Nanobody Design Against the Conjugal Transfer Protein TraK

One glutamate stands out on this target: an acidic side chain at the edge of an otherwise largely greasy patch, touched by several binder loops at once. The target is the conjugal transfer protein TraK from Caballeronia, possibly a single domain of it, and the binder is a nanobody. Both structures and outcomes here were computed: a structure prediction model's confidence in the interface stood in for a laboratory test, and no binding was measured.

Target sequence: MEKMSLSQRIAAQVLAESTGPSGAVNRATFLGIQSEVQRAIEEGWSILAIHRALQDSGVISFGYQAFRRYVKALIIDKNLAGIRTNQR
Starting nanobody sequence: QVQLQESGGGLVQAGGSLRLSCAASGRGFLPVRMGWYRQAPGKERELVATITLYGSTNYADSVRGRFTIARDNAKNTVYLQMNSLNPEDTAVYYCNALAINSDTLDKYHYWGQGTQVTVSS

The two are predicted to dock like this:
């Protein structure tokens, strides 16, 4: 019966209304393409090249520095937090 | 900086199996792609198999169906199961990682020291 978390419901509403703070809209847009961005990183593309392609195609409107922050927070740091490591 | 520690090489008879392991260590780096290359004496280093953090795999034609690459992301470790080995698989096997620095987002290739696999007829 439970379908969406509160966070998911808020993100969906912000996207639907296009009236939320621009940062919330940008974050929701990034979350929608996160897996594609991660695959491009894994294939070896630079973060700059990925941003340029997404911006030029109109998929995102926000600048490179915001994109880098989303990549770091939502892909890189998230995956690092999930690693249990035998590092010394 | 990322360090790669290989293990599991050795001598095996044709038709046998070996399992290679490679553990990546290093703070502040995320290995987004890991894999194995090999180099036989007098030959160029060649790709054997890769696996991404997302789970996509790629294999050289010469090993497809005989070798399986797998990854434990929690341990940052990649494995190569090598079955139906033949003498032409004899080589030094090198672990490779494409890793991203979590602060700068720069990407670097890292290589292990290599582990010898020898398949006797």
């Amino acid at each position: 019966m439970e379908k969406m978390s509160l966070s998911q419901r808020i993100a969906a509403q912000v996207l639907a209304e296009s009236t939320g703070p621009s940062g919330a809209v940008n974050r929701a847009t990034f979350l929608g393409i996160q897996s594609e961005v991660q695959r491009a990183i894994e294939e070896g593309w630079s973060i700059l090249a990925i941003h340029r392609a997404l911006q030029d195609s109109g998929v995102i409107s926000f600048g490179y520095q915001a994109f880098r922050r989303y990549v770091k927070a939502l892909i890189i740091d998230k995956n690092l937090a999930g690693i249990r490591t035998n590092q010394r | 900086q990322v360090q790669l520690q290989e293990s599991g090489g050795g001598l095996v008879q044709a038709g046998g199996s070996l399992r290679l392991s490679c553990a990546a260590s290093g703070r502040g780096f995320l290995p987004v792609r890991m894999g194995w290359y090999r180099q036989a004496p007098g030959k160029e280093r060649e790709l054997v198999a890769t696996i991404t953090l997302y789970g996509s795999t790629n294999y050289a034609d010469s090993v497809r169906g005989r070798f399986t690459i797998a990854r434990d992301n929690a341990k940052n470790t990649v494995y190569l199961q090598m079955n139906s080995l033949n003498p032409e698989d004899t080589a030094v096997y090198y672990c490779n990682a494409l890793a991203i620095n979590s602060d700068t987002l720069d990407k670097y290739h890292y290589w292990g020291q290599g582990t010898q696999v020898t398949v006797s007829s």

Residues are numbered sequentially along each chain, not by an antibody scheme. The glutamate is the target's E42. In the starting model, the binder's V32 and R33 (CDR1) and T52, L53 and Y54 (CDR2) all met it. Nearby, the binder's L30 lay on the target's I76, N79 and L80. From CDR3, I100 also reached I76, L105 sat among I47, R68 and K72, D103 formed a salt bridge with K72, and K107 lay by G44 and W45. Each candidate below was compared with the best design so far.

1. The first swap was L30Q, in CDR1. Of the two, the best design so far and the L30Q candidate, the better predicted binder was the best design so far, by a plain margin, so L30 stayed. Leucine had rested against the target's I76, N79 and L80; the model could not place glutamine reliably. A likely reason is that a polar amide suits this mostly nonpolar patch less well than an oily side chain.

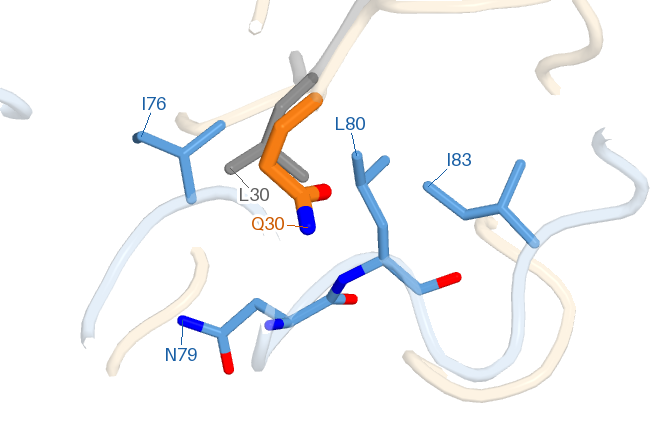
Close-up of L30Q, with the old side chain in gray, the new one in orange, and the target's I76, N79, L80 and I83 in blue. In every panel, a dashed line is a polar contact in that particular model; some don't hold up in repeat predictions, and the text doesn't count them.

2. L105E, in CDR3, was evaluated for its effect on binding to the target, and the predicted call was strongly unfavorable. The swap was dropped. Leucine had nestled among the target's I47, R68 and K72, while glutamate was given no dependable position. Its negative charge might have been expected to please R68 and K72, but the cost of putting a charge where an oily side chain had packed probably outweighed that.

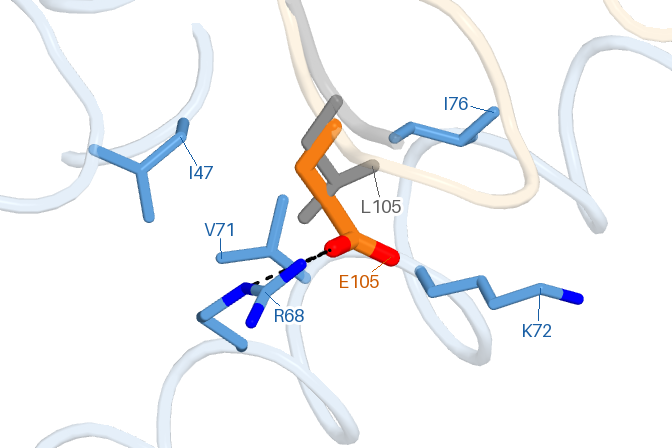
Close-up of L105E, with the target's I47, R68, V71, K72 and I76.

3. Next came P31I, in CDR1 between L30 and V32. According to the structural model, P31I increased predicted binding to the target, and it became the best design so far. Neither proline nor isoleucine made a lasting contact with the target. Elsewhere, the binder's I100 gained packing on I41, while N76 lost its contact with I83 and K107 lost hydrogen bonds to the backbones of I41 and W45. These mixed changes do not explain the gain.

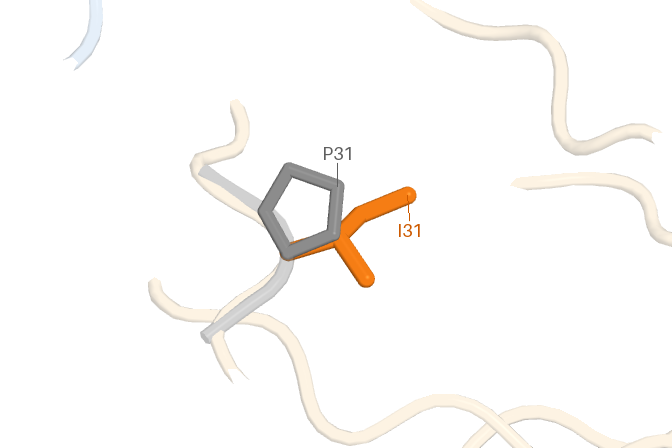
Close-up of P31I, where no target residue is close enough to be drawn.

4. The swap L30H returned to CDR1. Binding was evaluated for L30H, which was predicted to hurt it badly, and leucine was kept. The original side chain packed on the target's I76, N79 and L80; histidine had no trustworthy placement there. Histidine is aromatic but also polar, and that polarity probably sits poorly against the greasy part of the patch.

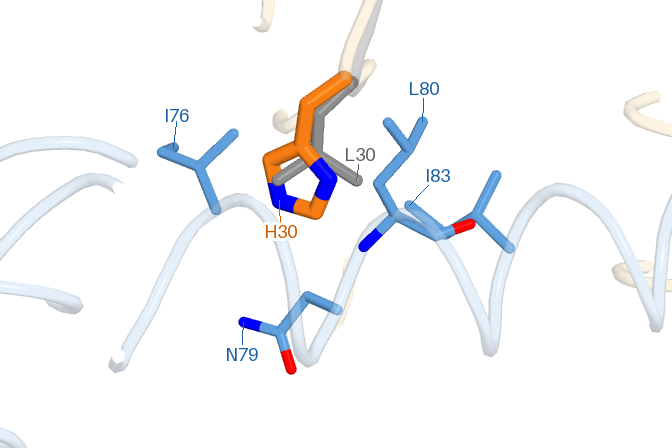
Close-up of L30H, with the target's I76, N79, L80 and I83.

5. R33L changed another CDR1 residue. Computed for R33L: plainly weaker predicted binding to the target, so the arginine remained. Its side chain had hydrogen-bonded to the backbones of E42 and E43, whereas leucine only grazed E42. K107 regained a hydrogen bond to the backbone of W45, but this evidently did not compensate. The simplest inference is that leucine's side chain cannot form the hydrogen bonds that arginine supplied.

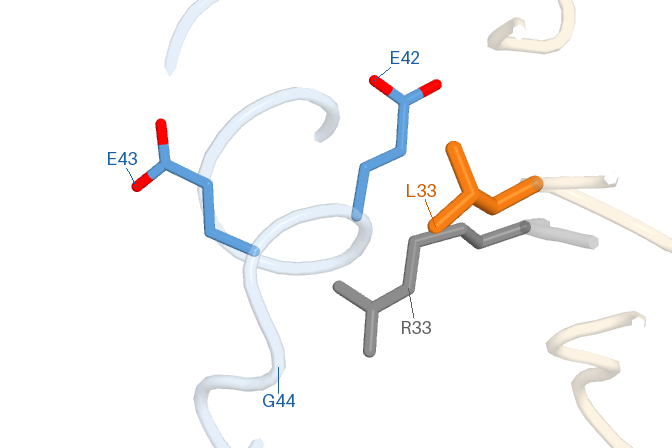
Close-up of R33L, with the target's E42, E43 and G44.

6. L30I exchanged one oily side chain for another of the same size. Of the two, the best design so far and the L30I candidate, the better predicted binder was the best design so far, and by a wide margin. The swap was not carried forward. Leucine's packing on I76, N79 and L80 gave way to an uncertain pose. Since both residues are nonpolar, greasiness alone cannot be enough here; the different branching of isoleucine may matter.

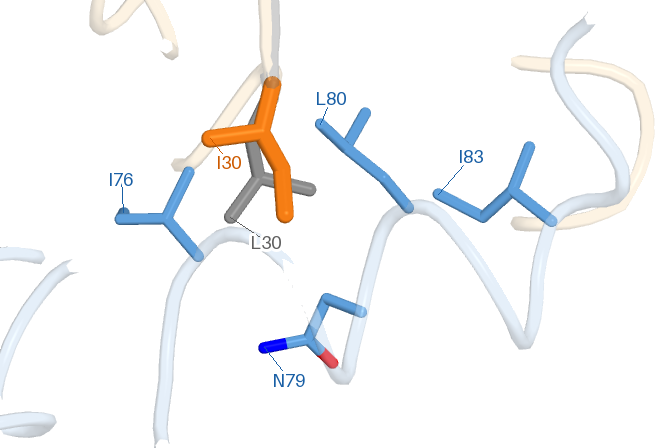
Close-up of L30I, with the target's I76, N79, L80 and I83.

7. L105R placed a positive charge in CDR3. It was evaluated for its effect on binding to the target, and the predicted call was heavily unfavorable, leaving L105 in place. In the best design so far, leucine packed on the target's R68, V71 and K72; the model was unsure where arginine should go. Arginine trades an oily surface for a charge, and here that charge matches those of R68 and K72, so repulsion may have added to the penalty.

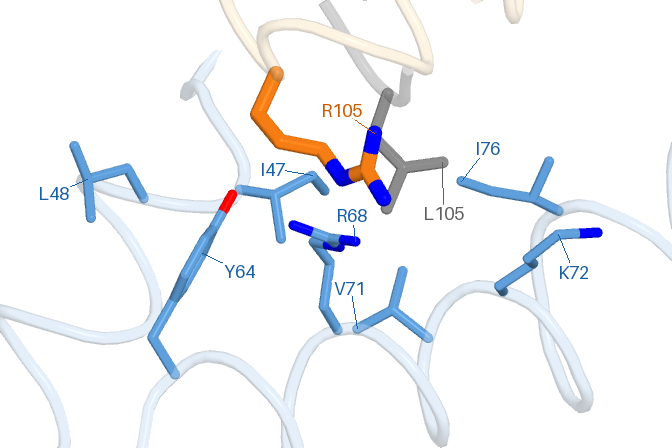
Close-up of L105R, with the target's I47, L48, Y64, R68, V71, K72 and I76.

8. V32H altered the CDR1 valine beside the glutamate. According to the structural model, V32H greatly decreased predicted binding to the target, and valine was retained. Valine had packed on I41 and E42, but histidine's position could not be modelled with confidence. Histidine is both larger and more polar than valine, and either difference could make it a poor match for this spot.

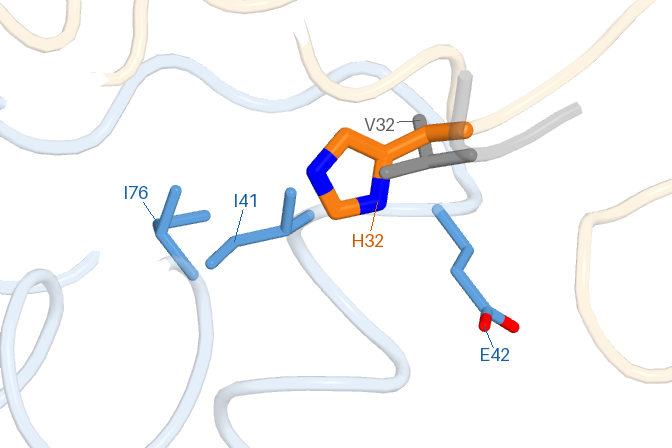
Close-up of V32H, with the target's I41, E42 and I76.

9. K107Y replaced a CDR3 lysine with an aromatic residue. Binding was evaluated for K107Y, which was predicted to help it plainly, and the swap was carried forward. Lysine had packed on G44 and hydrogen-bonded to its backbone. Tyrosine packed on I41, G44 and W45, and its side chain hydrogen-bonded to the backbones of I41 and W45. In exchange, I100 lost its packing on I41 and L105 its packing on K72. Whether the added ring or the removed charge mattered cannot be told from this swap alone.

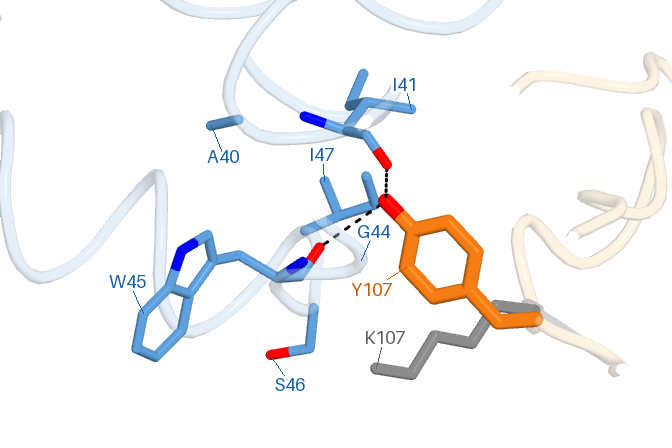
Close-up of K107Y, with the target's A40, I41, G44, W45, S46 and I47.

10. I100V trimmed a CDR3 side chain by one carbon. Computed for I100V: plainly weaker predicted binding to the target, so isoleucine stayed. Both side chains packed on I76. With valine, L105 regained K72 and Y107 added packing on I47, but Y107 lost its hydrogen bond to the backbone of I41. Valine's smaller oily surface may fill the space less well, though the contact changes are too mixed to settle it.

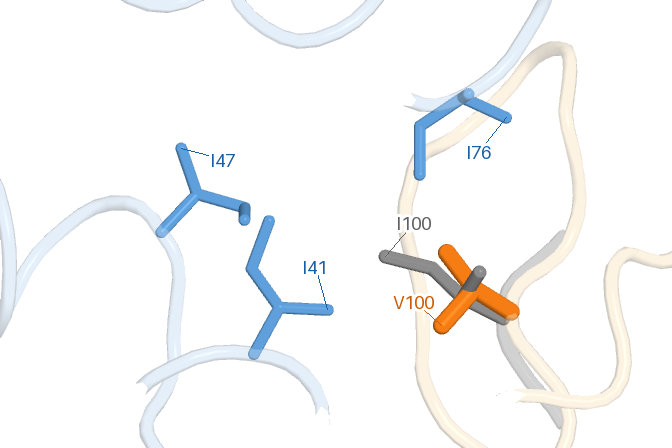
Close-up of I100V, with the target's I41, I47 and I76.

11. T52H turned to CDR2. Of the two, the best design so far and the T52H candidate, the better predicted binder was the best design so far, by a plain margin, and threonine was kept. Threonine both packed on E42 and hydrogen-bonded to it. Histidine kept the packing but not the hydrogen bond, and losing that polar partner for the glutamate is the likeliest cause.

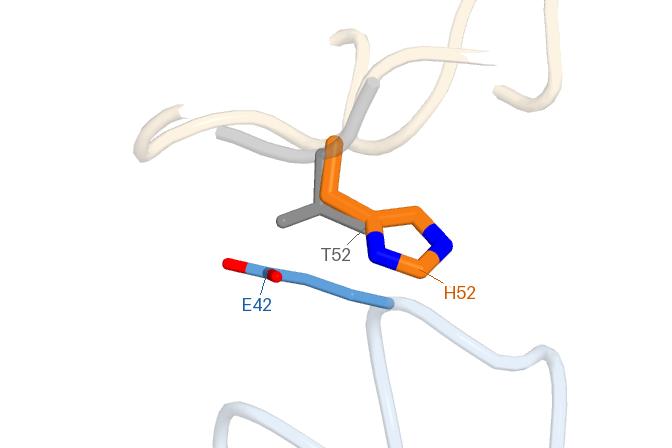
Close-up of T52H, with the target's E42.

12. I100Y tested a much larger side chain in CDR3. It was evaluated for its effect on binding to the target, and the predicted call was strongly unfavorable; I100 remained. Isoleucine had packed on I76, while tyrosine was left without a convincing pose. Tyrosine's bulk is the probable difficulty, although its hydroxyl group also makes it more polar.

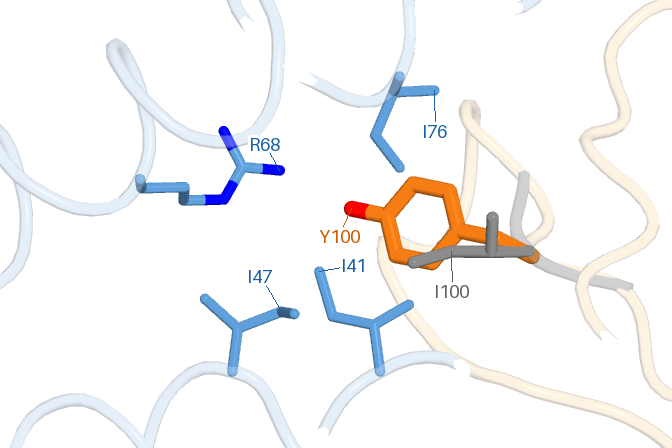
Close-up of I100Y, laid onto the earlier design's pose, with the target's I41, I47, R68 and I76.

13. V32K put a long, positively charged side chain in CDR1. According to the structural model, V32K greatly decreased predicted binding to the target, and it was set aside. Valine had packed on E42; lysine found no settled position in the model. Opposite charges attract, so a lysine near E42 might sound promising, but the small, nonpolar valine seems to suit this spot better.

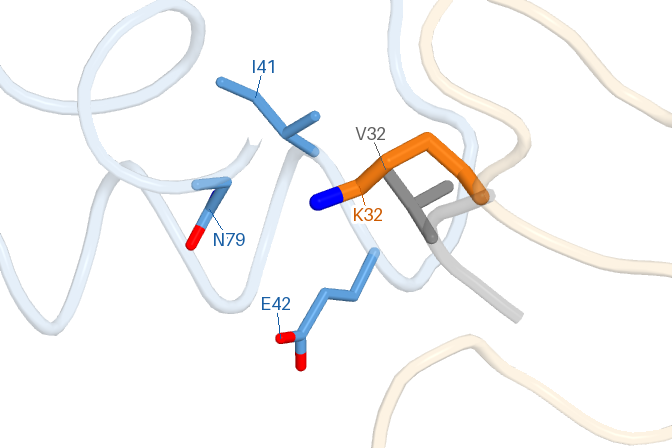
Close-up of V32K, with the target's I41, E42 and N79.

14. Y54S shortened a CDR2 side chain. Binding was evaluated for Y54S, which was predicted to help it plainly, and it became the best design so far. Tyrosine had packed on Q38, with its backbone hydrogen-bonded to E42. Serine gave up the packing, kept the backbone bond and added a side-chain hydrogen bond to E42. That small, uncharged polar group beside an acid plausibly accounts for the gain.

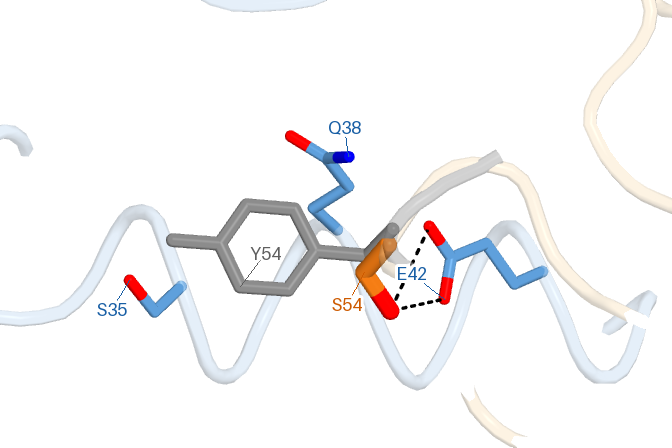
Close-up of Y54S, with the target's S35, Q38 and E42.

15. Y107N revisited CDR3. Computed for Y107N: essentially unaltered predicted binding to the target, so the best design so far kept its tyrosine. Tyrosine's packing on I41, G44 and W45, and its hydrogen bonds to the backbones of I41 and W45, were replaced by one side-chain hydrogen bond to the backbone of G44. Meanwhile I100 gained I41 and L105 gained K72, which may have offset the loss.

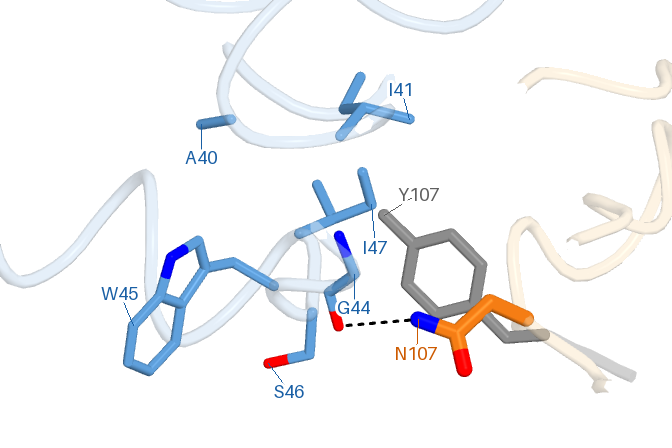
Close-up of Y107N, with the target's A40, I41, G44, W45, S46 and I47.

16. L98N changed a residue near the start of CDR3. Of the two, the best design so far and the L98N candidate, the better predicted binder was the best design so far, by a plain margin, and L98 stayed. Leucine had only brushed I41, E42 and G44; asparagine made no lasting contact. Such faint contacts hardly explain the size of the drop.

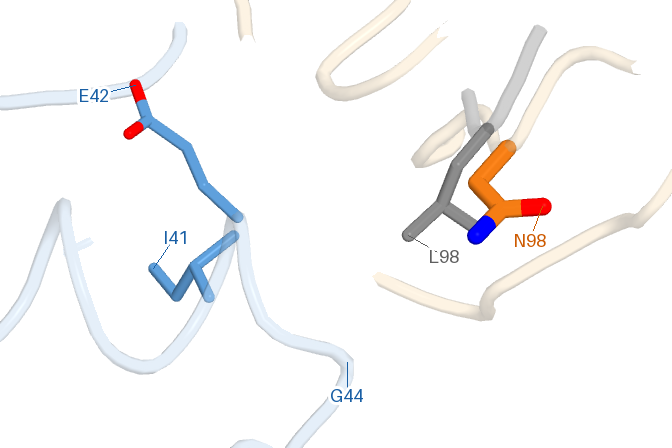
Close-up of L98N, with the target's I41, E42 and G44.

17. S54D gave CDR2 a negative charge. It was evaluated for its effect on binding to the target, and the predicted call was plainly unfavorable, so serine was kept. The backbone hydrogen bond to E42 survived, but the serine side chain's bond did not. Aspartate instead packed close to E42, and T52 lost its hydrogen bond to that residue, as A74 lost its packing on N86. Repulsion between two negative charges is the likely reason.

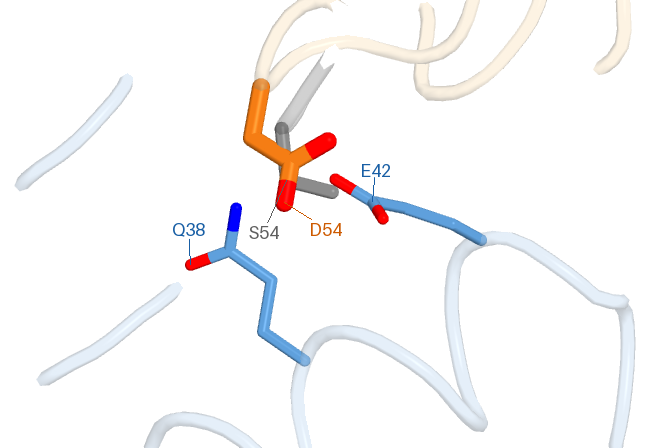
Close-up of S54D, with the target's Q38 and E42.

18. Y107G removed the CDR3 side chain almost entirely. According to the structural model, Y107G left predicted binding to the target about unaffected, and tyrosine remained in the best design so far. Glycine made no lasting contact in place of tyrosine's packing and hydrogen bonds. I100 gained I41, and L105 gained V71 and K72, but A74 lost N86 and D103 lost its salt bridge with K72. The gains may roughly balance the losses.

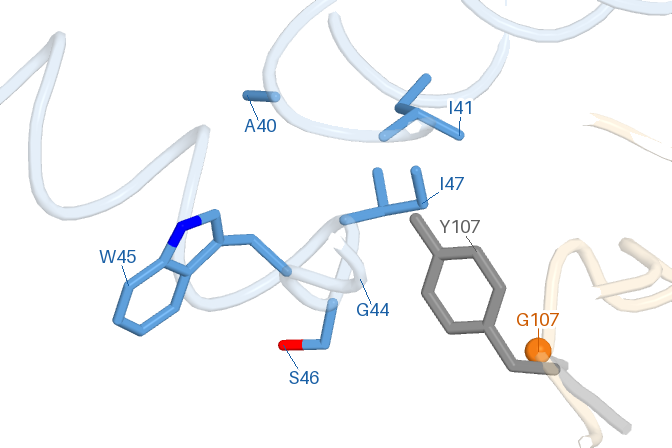
Close-up of Y107G, with the target's A40, I41, G44, W45, S46 and I47.

The overall best was therefore the starting nanobody carrying P31I/K107Y/Y54S, predicted to bind far better than the start.

Final nanobody sequence: QVQLQESGGGLVQAGGSLRLSCAASGRGFLIVRMGWYRQAPGKERELVATITLSGSTNYADSVRGRFTIARDNAKNTVYLQMNSLNPEDTAVYYCNALAINSDTLDYYHYWGQGTQVTVSS

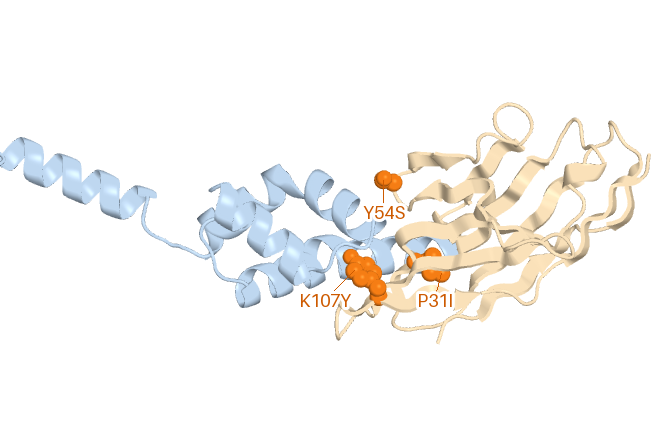
The whole final complex, with the target in pale blue, the binder in pale orange, and the side chains that differ from the start as orange spheres.

What does this target want from a binder? The predictions favor oily side chains of particular shapes around I76 and the neighboring helices. Position 30 favored leucine over glutamine, histidine and even isoleucine, so shape seems to count as well as greasiness. Position 100 favored isoleucine over the smaller valine and the bulkier tyrosine. Position 105 favored leucine over either charge, and position 32 favored valine over histidine and lysine, even with E42 alongside.

Around E42, the predictions favor hydrogen-bonding groups without negative charge: threonine at 52, serine at 54, and arginine at 33 for the glutamate's backbone. Aspartate at 54 is best avoided, since it sets acid against acid.

Some lessons stay open. Isoleucine at 31 was favored over proline, and leucine at 98 over asparagine, without contacts that explain either result. At 107, tyrosine was favored over lysine, yet asparagine and glycine scored about level with tyrosine, so the ring's many contacts do not appear essential; neither was compared directly with lysine. The broad advice the predictions favor is to keep the oily core intact, meet E42 with small neutral polar groups, and bring no new charge into the spots where leucine and valine already pack.